# Fitting a nanobody to an acyl-CoA thioesterase

The surface this nanobody covers, on an acyl-CoA thioesterase from Bdellovibrionota, combines the end of a helix, exposed hydrophobic side chains and a lysine-bearing loop. The structures and binding effects described here, however believable, are computed predictions and not measurements.

Target sequence: MDKLKSAQKYEYEIQIKENHLDTFGHVNNAVYLQLCEEARWEIITENGFGIQEIQQLGIGPVILEVNIKFQKELKLREKIKISTQCIAIRGKVLEIQHEIMNEKNEICSIALFTIGIFDTKKRKIISPIPLWYKSIGVEIEEY

Starting nanobody: EVQLVESGGGVVQPGGSLRLSCVASRIDISGDYMAWYRQTPGNQRDWLATINDDGDTRYADSVKGRFTVSRDNAKNTVYLQMNSLRPEDTALYYCRDLTYDYWGQGTLVTVSS

Here is the predicted structure of the unmutated complex.
């Protein structure tokens, strides 16, 4: 059973700049994933599970699967918004959705990430700890 | 309220040893990742060691080989064994529950002749 009780929705704003463009002047498809990653790092770092905590704990998030849809092009110098929200818990992994919106609040891309927590000493995906849930704004059902 | 209480600090000569304890109350730490930090006046807290729920450990380079973190879950307690102490180890030592982000109040260790 999915034990997700509620999940906070976060927004991250960033401007599309020249370093996001390929040689034809378009935002490269891989850059969409980089922008989503940047948004997730801002959230977990602000919420106390940034790179220092990951290194000290010896555990951290790993991406297991991504599904991404491209609906509208992102334009140079456009100030975009990236939303982030966990939408499901599937056993040991979280499904985290990003919506990338342009200045008109039109959805330009939807990405669904399947993310687990890897412990480098145990060398496996482990059950999420409360710090991970808190860091991504997740509240779970309790028995 | 949740409390982490450090003890075992004191004055010791260079080359000596101390064992610090961190006893938790109102929280069961047996499933948690626990850590030790230290702080000197005017500086941020420095990470020293972490122990996970299976007893796996990690150490900062500055203390590796001299300090040992351990746990006794039956006593809800984490320990820091400090050997070969040096004057630069003089600091306020803190226990932290990394899983829930709780801190103790600290115990003072002074290494001097």
């Amino acid at each position: 059973m999915d034990k997700l009780k509620s999940a906070q929705k976060y927004e991250y704003e960033i401007q599309i700049k020249e370093n996001h463009l390929d040689t034809f002047g378009h935002v490269n498809n891989a850059v969409y994933l980089q922008l989503c990653e940047e948004a997730r790092w801002e959230i977990i770092t602000e919420n106390g599970f940034g790179i220092q905590e990951i290194q000290q704990l010896g555990i951290g998030p790993v991406i297991l699967e991504v599904n991404i849809k491209f609906q509208k092009e992102l334009k140079l110098r456009e100030k975009i918004k990236i939303s982030t929200q966990c939408i499901a818990i599937r056993g040991k992994v979280l499904e985290i959705q990003h919506e990338i919106m342009n200045e008109k609040n039109e959805i330009c891309s939807i990405a669904l990430f399947t993310i687990g927590i890897f412990d480098t000493k145990k060398r496996k995906i482990i059950s999420p700890i409360p710090l991970w849930y808190k860091s991504i704004g997740v509240e779970i059902e309790e028995y | 309220e949740v409390q982490l209480v450090e003890s075992g600090g004191g004055v010791v000569q260079p080359g000596g040893s101390l064992r610090l304890s961190c006893v938790a109350s109102r929280i069961d730490i047996s499933g948690d990742y626990m850590a030790w930090y230290r702080q000197t006046p005017g500086n941020q807290r420095d990470w020293l060691a972490t122990i996970n729920d299976d007893g796996d450990t990690r150490y900062a380079d500055s203390v590796k080989g001299r300090f040992t973190v351990s746990r006794d879950n039956a006593k809800n307690t984490v320990y820091l064994q400090m050997n070969s102490l040096r004057p630069e180890d003089t600091a306020l030592y803190y226990c932290r529950d990394l899983t829930y982000d709780y801190w103790g109040q600290g115990t003072l260790v002074t290494v001097s002749s």

Numbering runs sequentially along each chain, without an antibody scheme. At the start, the nanobody's framework meets the target's Gln56, its CDR1 and CDR3 loops lie against Leu57, Ile59 and Pro130, and its CDR2 faces Lys121 and Lys122. Each design makes one swap in the current lead, initially the starting nanobody.

## 1. Position 50 in CDR2

What happens with phenylalanine in place of Thr50? Predicted affinity decreases sharply. The threonine hydrogen-bonds to the backbone of the target's Gln56, whereas the new design has no reliable modelled pose. Phenylalanine lacks the hydroxyl and is probably too bulky so near the target's main chain.

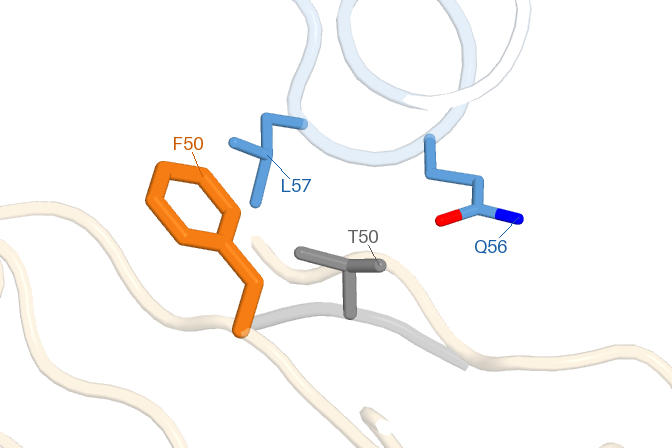
Phenylalanine (orange) in place of Thr50 (gray), with the target's Gln56 and Leu57 in blue. These views use one predicted model apiece and draw its polar contacts as dashes; the text follows the consensus of the predictions, so the two can differ.

## 2. Position 98 in CDR3

How does phenylalanine fare in place of Leu98? It is predicted to improve binding, and this design becomes the current lead. Leucine touches only the target's Leu57, while the ring also reaches Glu53, Gln56 and Leu131, apparently filling the space between them. The nanobody's Thr50 and Thr99 also gain contact with the target's Leu57 and Ile129, respectively.

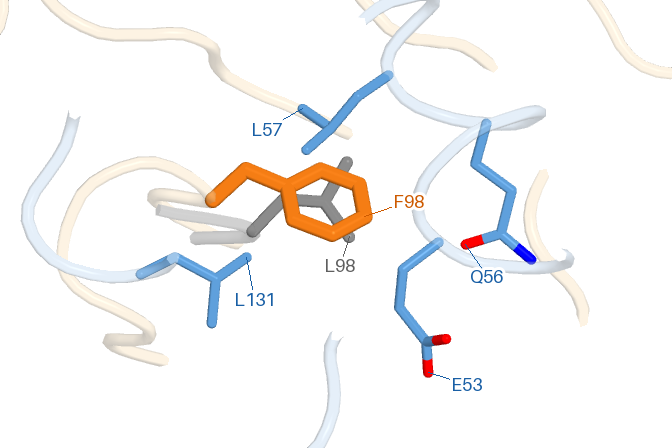
Phenylalanine in place of Leu98, with the target's Glu53, Gln56, Leu57 and Leu131.

## 3. Position 33 in CDR1

What about isoleucine in place of Tyr33? Computed binding goes down. Tyrosine lies against the target's Leu57, Ile59 and Ile126 and hydrogen-bonds to Asp119. Isoleucine keeps only Leu57, and the salt bridge from the nanobody's Asp53 to the target's Lys122 also disappears. The shorter side chain seems unable to span this patch.

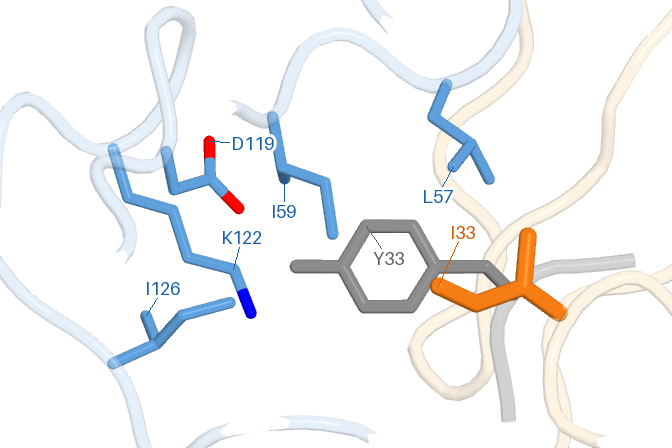
Isoleucine in place of Tyr33, with the target's Leu57, Ile59, Asp119, Lys122 and Ile126.

## 4. Position 98 in CDR3

What does aspartate do in place of Phe98? It is predicted to weaken binding greatly. The ring's contacts with the target's Glu53, Gln56, Leu57 and Leu131 give way to a model with no dependable pose. A small, negative side chain is probably a poor match for leucines and a neighboring glutamate.

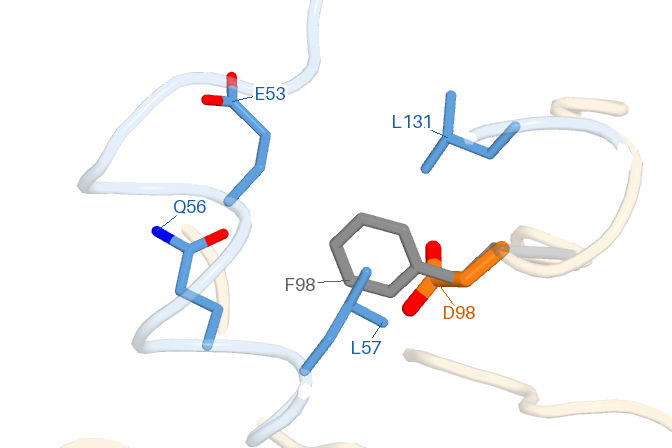
Aspartate in place of Phe98, with the target's Glu53, Gln56, Leu57 and Leu131.

## 5. Position 50 in CDR2

How does the design respond to lysine in place of Thr50? The swap is predicted to be very harmful. Threonine bonds to the target's Gln56 backbone and rests against Leu57, but with lysine no convincing pose emerges. Lysine can donate hydrogen bonds, yet its length and charge are likely hard to accommodate here.

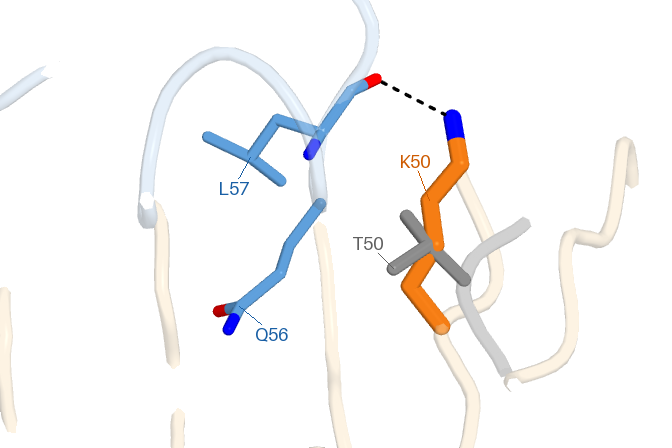
Lysine in place of Thr50, with the target's Gln56 and Leu57.

## 6. Position 58 in CDR2

What follows from serine in place of Arg58? Predicted affinity decreases. Arginine stretches along the target's Gly58 and Lys121, while serine offers just a hydrogen bond to Lys121. That bond apparently does not repay the loss of the long side chain's packing.

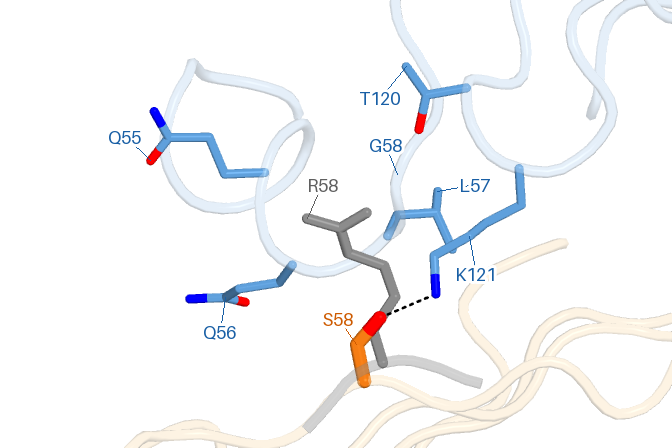
Serine in place of Arg58, with the target's Gln55 to Gly58, Thr120 and Lys121.

## 7. Position 54 in CDR2

What comes of glutamate in place of Asp54? Computed binding stays about level, so the current lead stands. Both acids lie against the target's Lys122 and form a salt bridge with it, which suggests that either length serves.

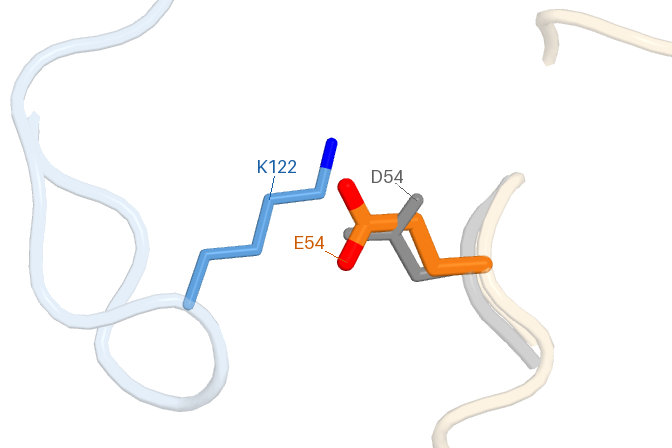
Glutamate in place of Asp54, with the target's Lys122.

## 8. Position 53 in CDR2

And glutamate in place of Asp53? This swap is predicted to strengthen binding and joins Phe98 in the current lead. The salt bridge to the target's Lys122 persists, while the nanobody's Thr50 loses touch with the target's Leu57. The longer acid may meet the lysine more comfortably, but the contacts alone do not explain the gain.

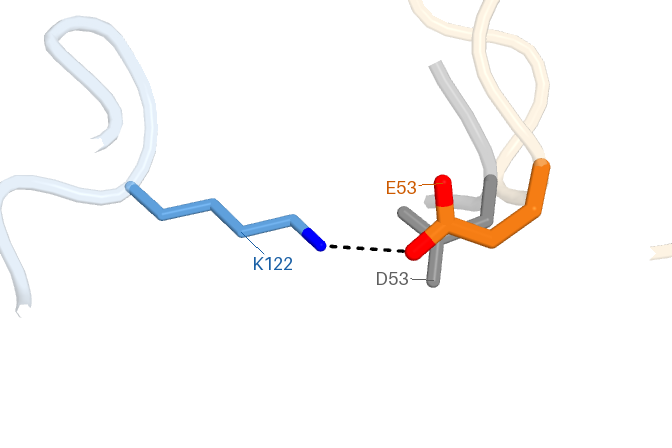
Glutamate in place of Asp53, with the target's Lys122.

## 9. Position 98 in CDR3

What happens with leucine in place of Phe98? Computed binding goes down steeply. Restoring the original residue keeps contact with the target's Leu57 but gives up Glu53, Gln56 and Leu131. Being hydrophobic is evidently not enough here, and the ring's breadth seems to matter.

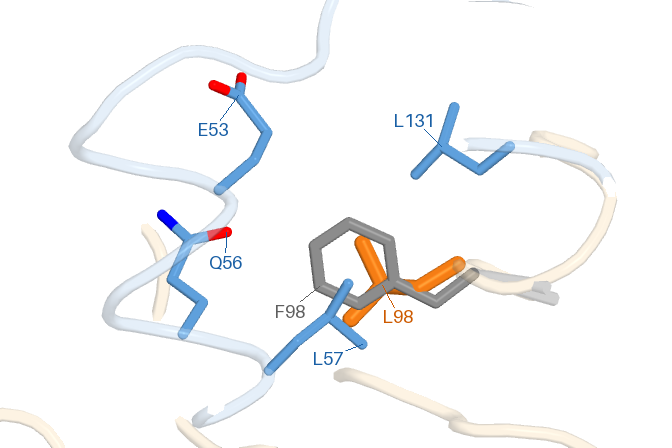
Leucine in place of Phe98, with the target's Glu53, Gln56, Leu57 and Leu131.

## 10. Position 57 in CDR2

How does serine fare in place of Thr57? It is predicted to be harmless, with no real gain, and is not kept. Threonine only grazes the target's Lys121, and serine hydrogen-bonds to that residue through the backbone. Such a bond needs no particular side chain, which may explain the indifference.

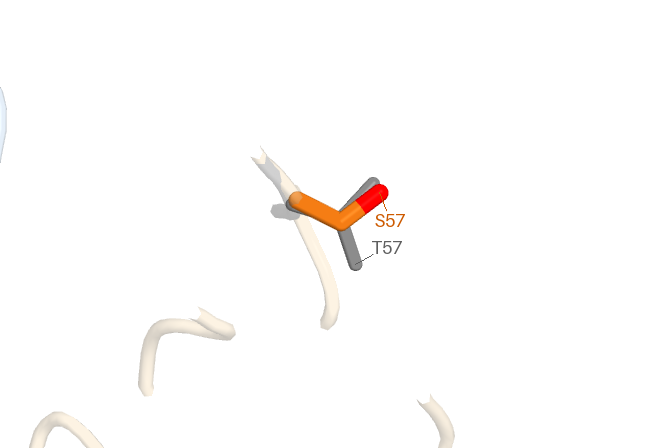
Serine in place of Thr57, with no target residue near enough to be drawn.

## 11. Position 56 in CDR2

What about tyrosine in place of Asp56? Predicted affinity hardly moves, and the current lead keeps its aspartate. Each side chain rests against the target's Lys121. Aspartate makes no salt bridge there, so its charge probably contributes little.

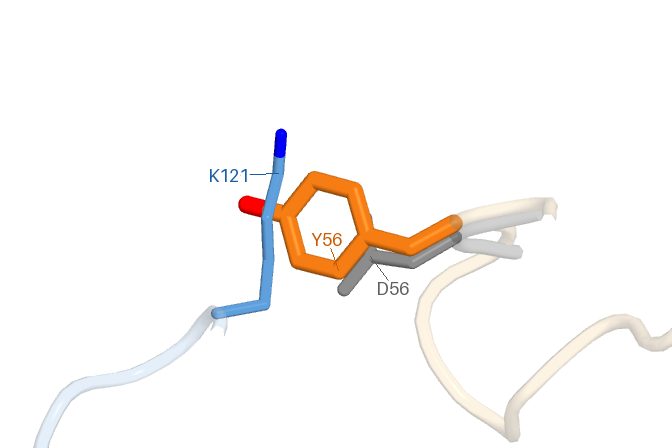
Tyrosine in place of Asp56, with the target's Lys121.

## 12. Position 101 in CDR3

What does lysine do in place of Asp101? It is predicted to impair binding. Aspartate touches the target's Leu131 and forms a salt bridge with Lys134, while lysine, perhaps repelled, merely brushes the target's Glu46, Asn47 and Gly48. Other contacts shift too: the nanobody's Tyr33 loses its bond to the target's Asp119, and the salt bridge to Lys122 passes from the nanobody's Glu53 to its Asp56.

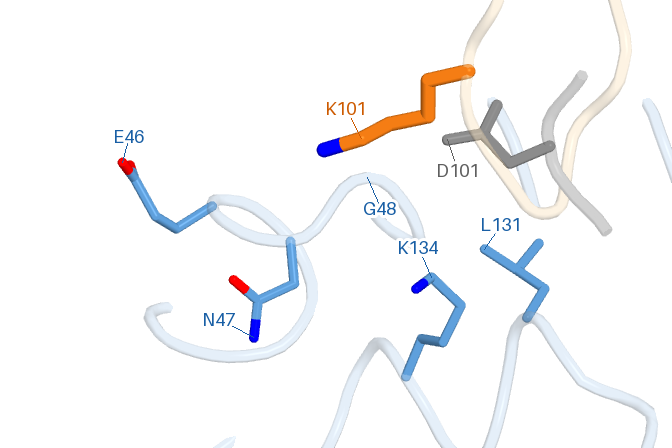
Lysine in place of Asp101, with the target's Glu46, Asn47, Gly48, Leu131 and Lys134.

## 13. Position 33 in CDR1

What comes of methionine in place of Tyr33? Predicted affinity decreases a great deal. Methionine keeps the target's Leu57 and Ile59 but loses tyrosine's contact with Ile129 and its hydrogen bond to Asp119. As with isoleucine, the missing ring and hydroxyl are the likely cause, though the contacts do not show why this drop is larger.

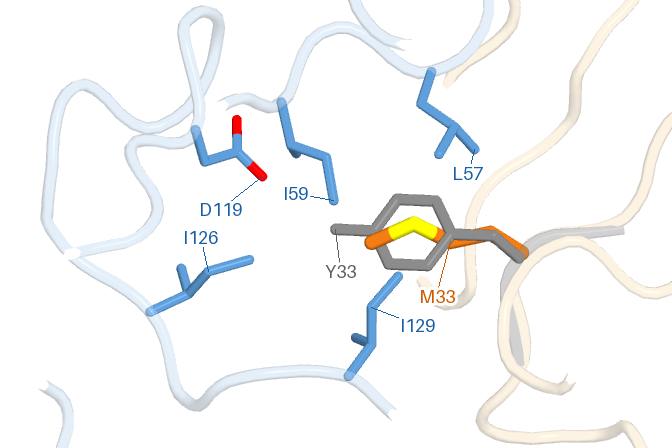
Methionine in place of Tyr33, with the target's Leu57, Ile59, Asp119, Ile126 and Ile129.

## 14. Position 100 in CDR3

How does the design respond to glutamate in place of Tyr100? The swap is predicted to weaken binding severely. Tyrosine lies on the target's Pro130, which glutamate scarcely reaches. The nanobody's Thr99 also loses contact with that proline, along with its main-chain hydrogen bond to the target's Leu131. The ring may therefore help seat this stretch of CDR3.

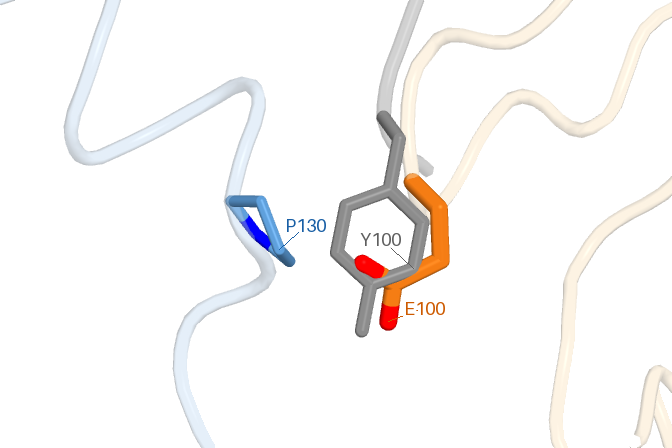
Glutamate in place of Tyr100, with the target's Pro130.

## 15. Position 100 in CDR3

And tryptophan in place of Tyr100? Computed binding goes up, and this design becomes the current lead. Both rings rest on the target's Pro130, although the nanobody's Thr99 now loses touch with the target's Ile129. Proline often stacks well against aromatic faces, and tryptophan's broader face plausibly covers it better.

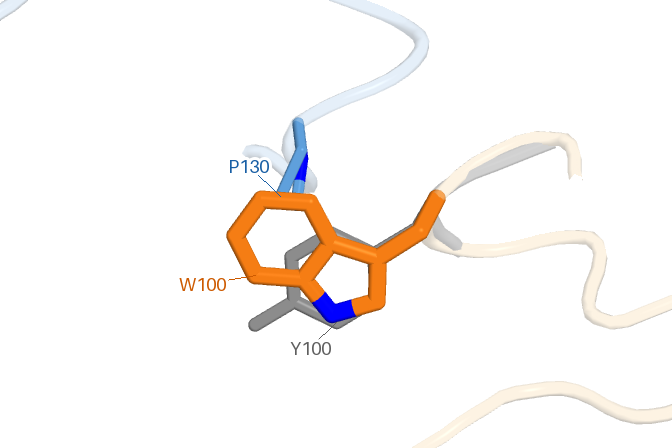
Tryptophan in place of Tyr100, with the target's Pro130.

## 16. Position 50 in CDR2

What follows from serine in place of Thr50? The swap is predicted to be harmful. Both residues hydrogen-bond to the backbone of the target's Gln56, so the contacts give no explanation. Threonine's extra methyl group may fill a small gap or steady the hydroxyl.

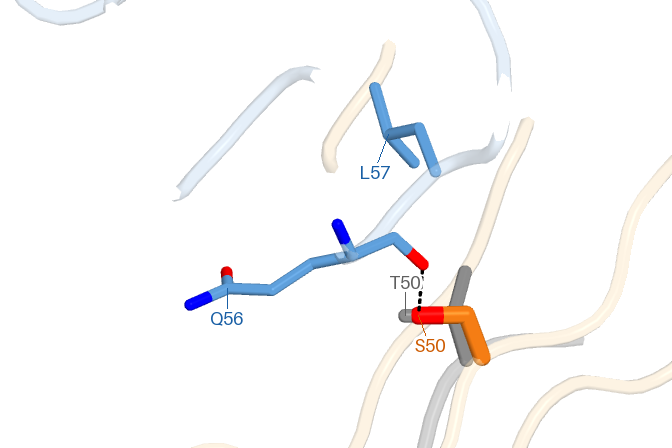
Serine in place of Thr50, with the target's Gln56 and Leu57.

## What this target wants

The best design carries glutamate in place of Asp53, phenylalanine in place of Leu98 and tryptophan in place of Tyr100. It has a confidently modelled interface and is predicted to bind far better than the starting nanobody.

Final nanobody: EVQLVESGGGVVQPGGSLRLSCVASRIDISGDYMAWYRQTPGNQRDWLATINEDGDTRYADSVKGRFTVSRDNAKNTVYLQMNSLRPEDTALYYCRDFTWDYWGQGTLVTVSS

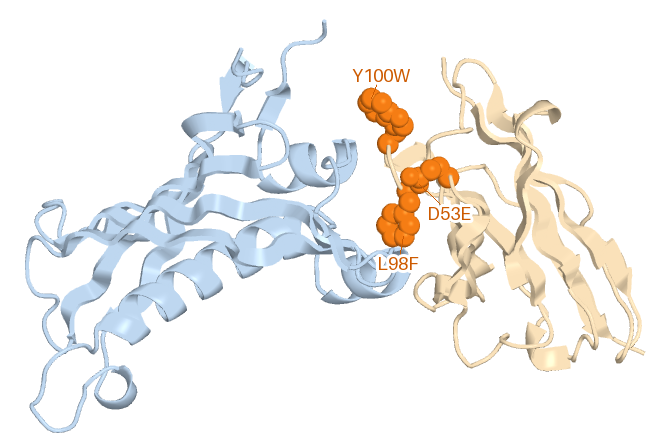
The whole final complex, with the target pale blue, the nanobody pale orange and the changed side chains as orange spheres.

The predictions favor aromatic rings over the target's hydrophobic surface. The nanobody's Phe98 fits between the target's Leu57 and Leu131, and its Trp100 covers Pro130. Its Tyr33 spans the target's Leu57, Ile59 and Ile129, though the hydrogen bond to Asp119 is absent from the final model.

Around these rings, the predictions favor acids facing lysines: the nanobody's Glu53 and either acid at position 54 for the target's Lys122, and Asp101 for Lys134. They also favor threonine at nanobody position 50, against the target's Gln56 backbone, and arginine over serine at position 58. Nanobody positions 56 and 57 tolerate the swaps tried.

The changes to avoid, by these predictions, are removing the ring at nanobody position 33, 98 or 100, putting a bulky residue or even serine at position 50, and reversing the charge at position 101.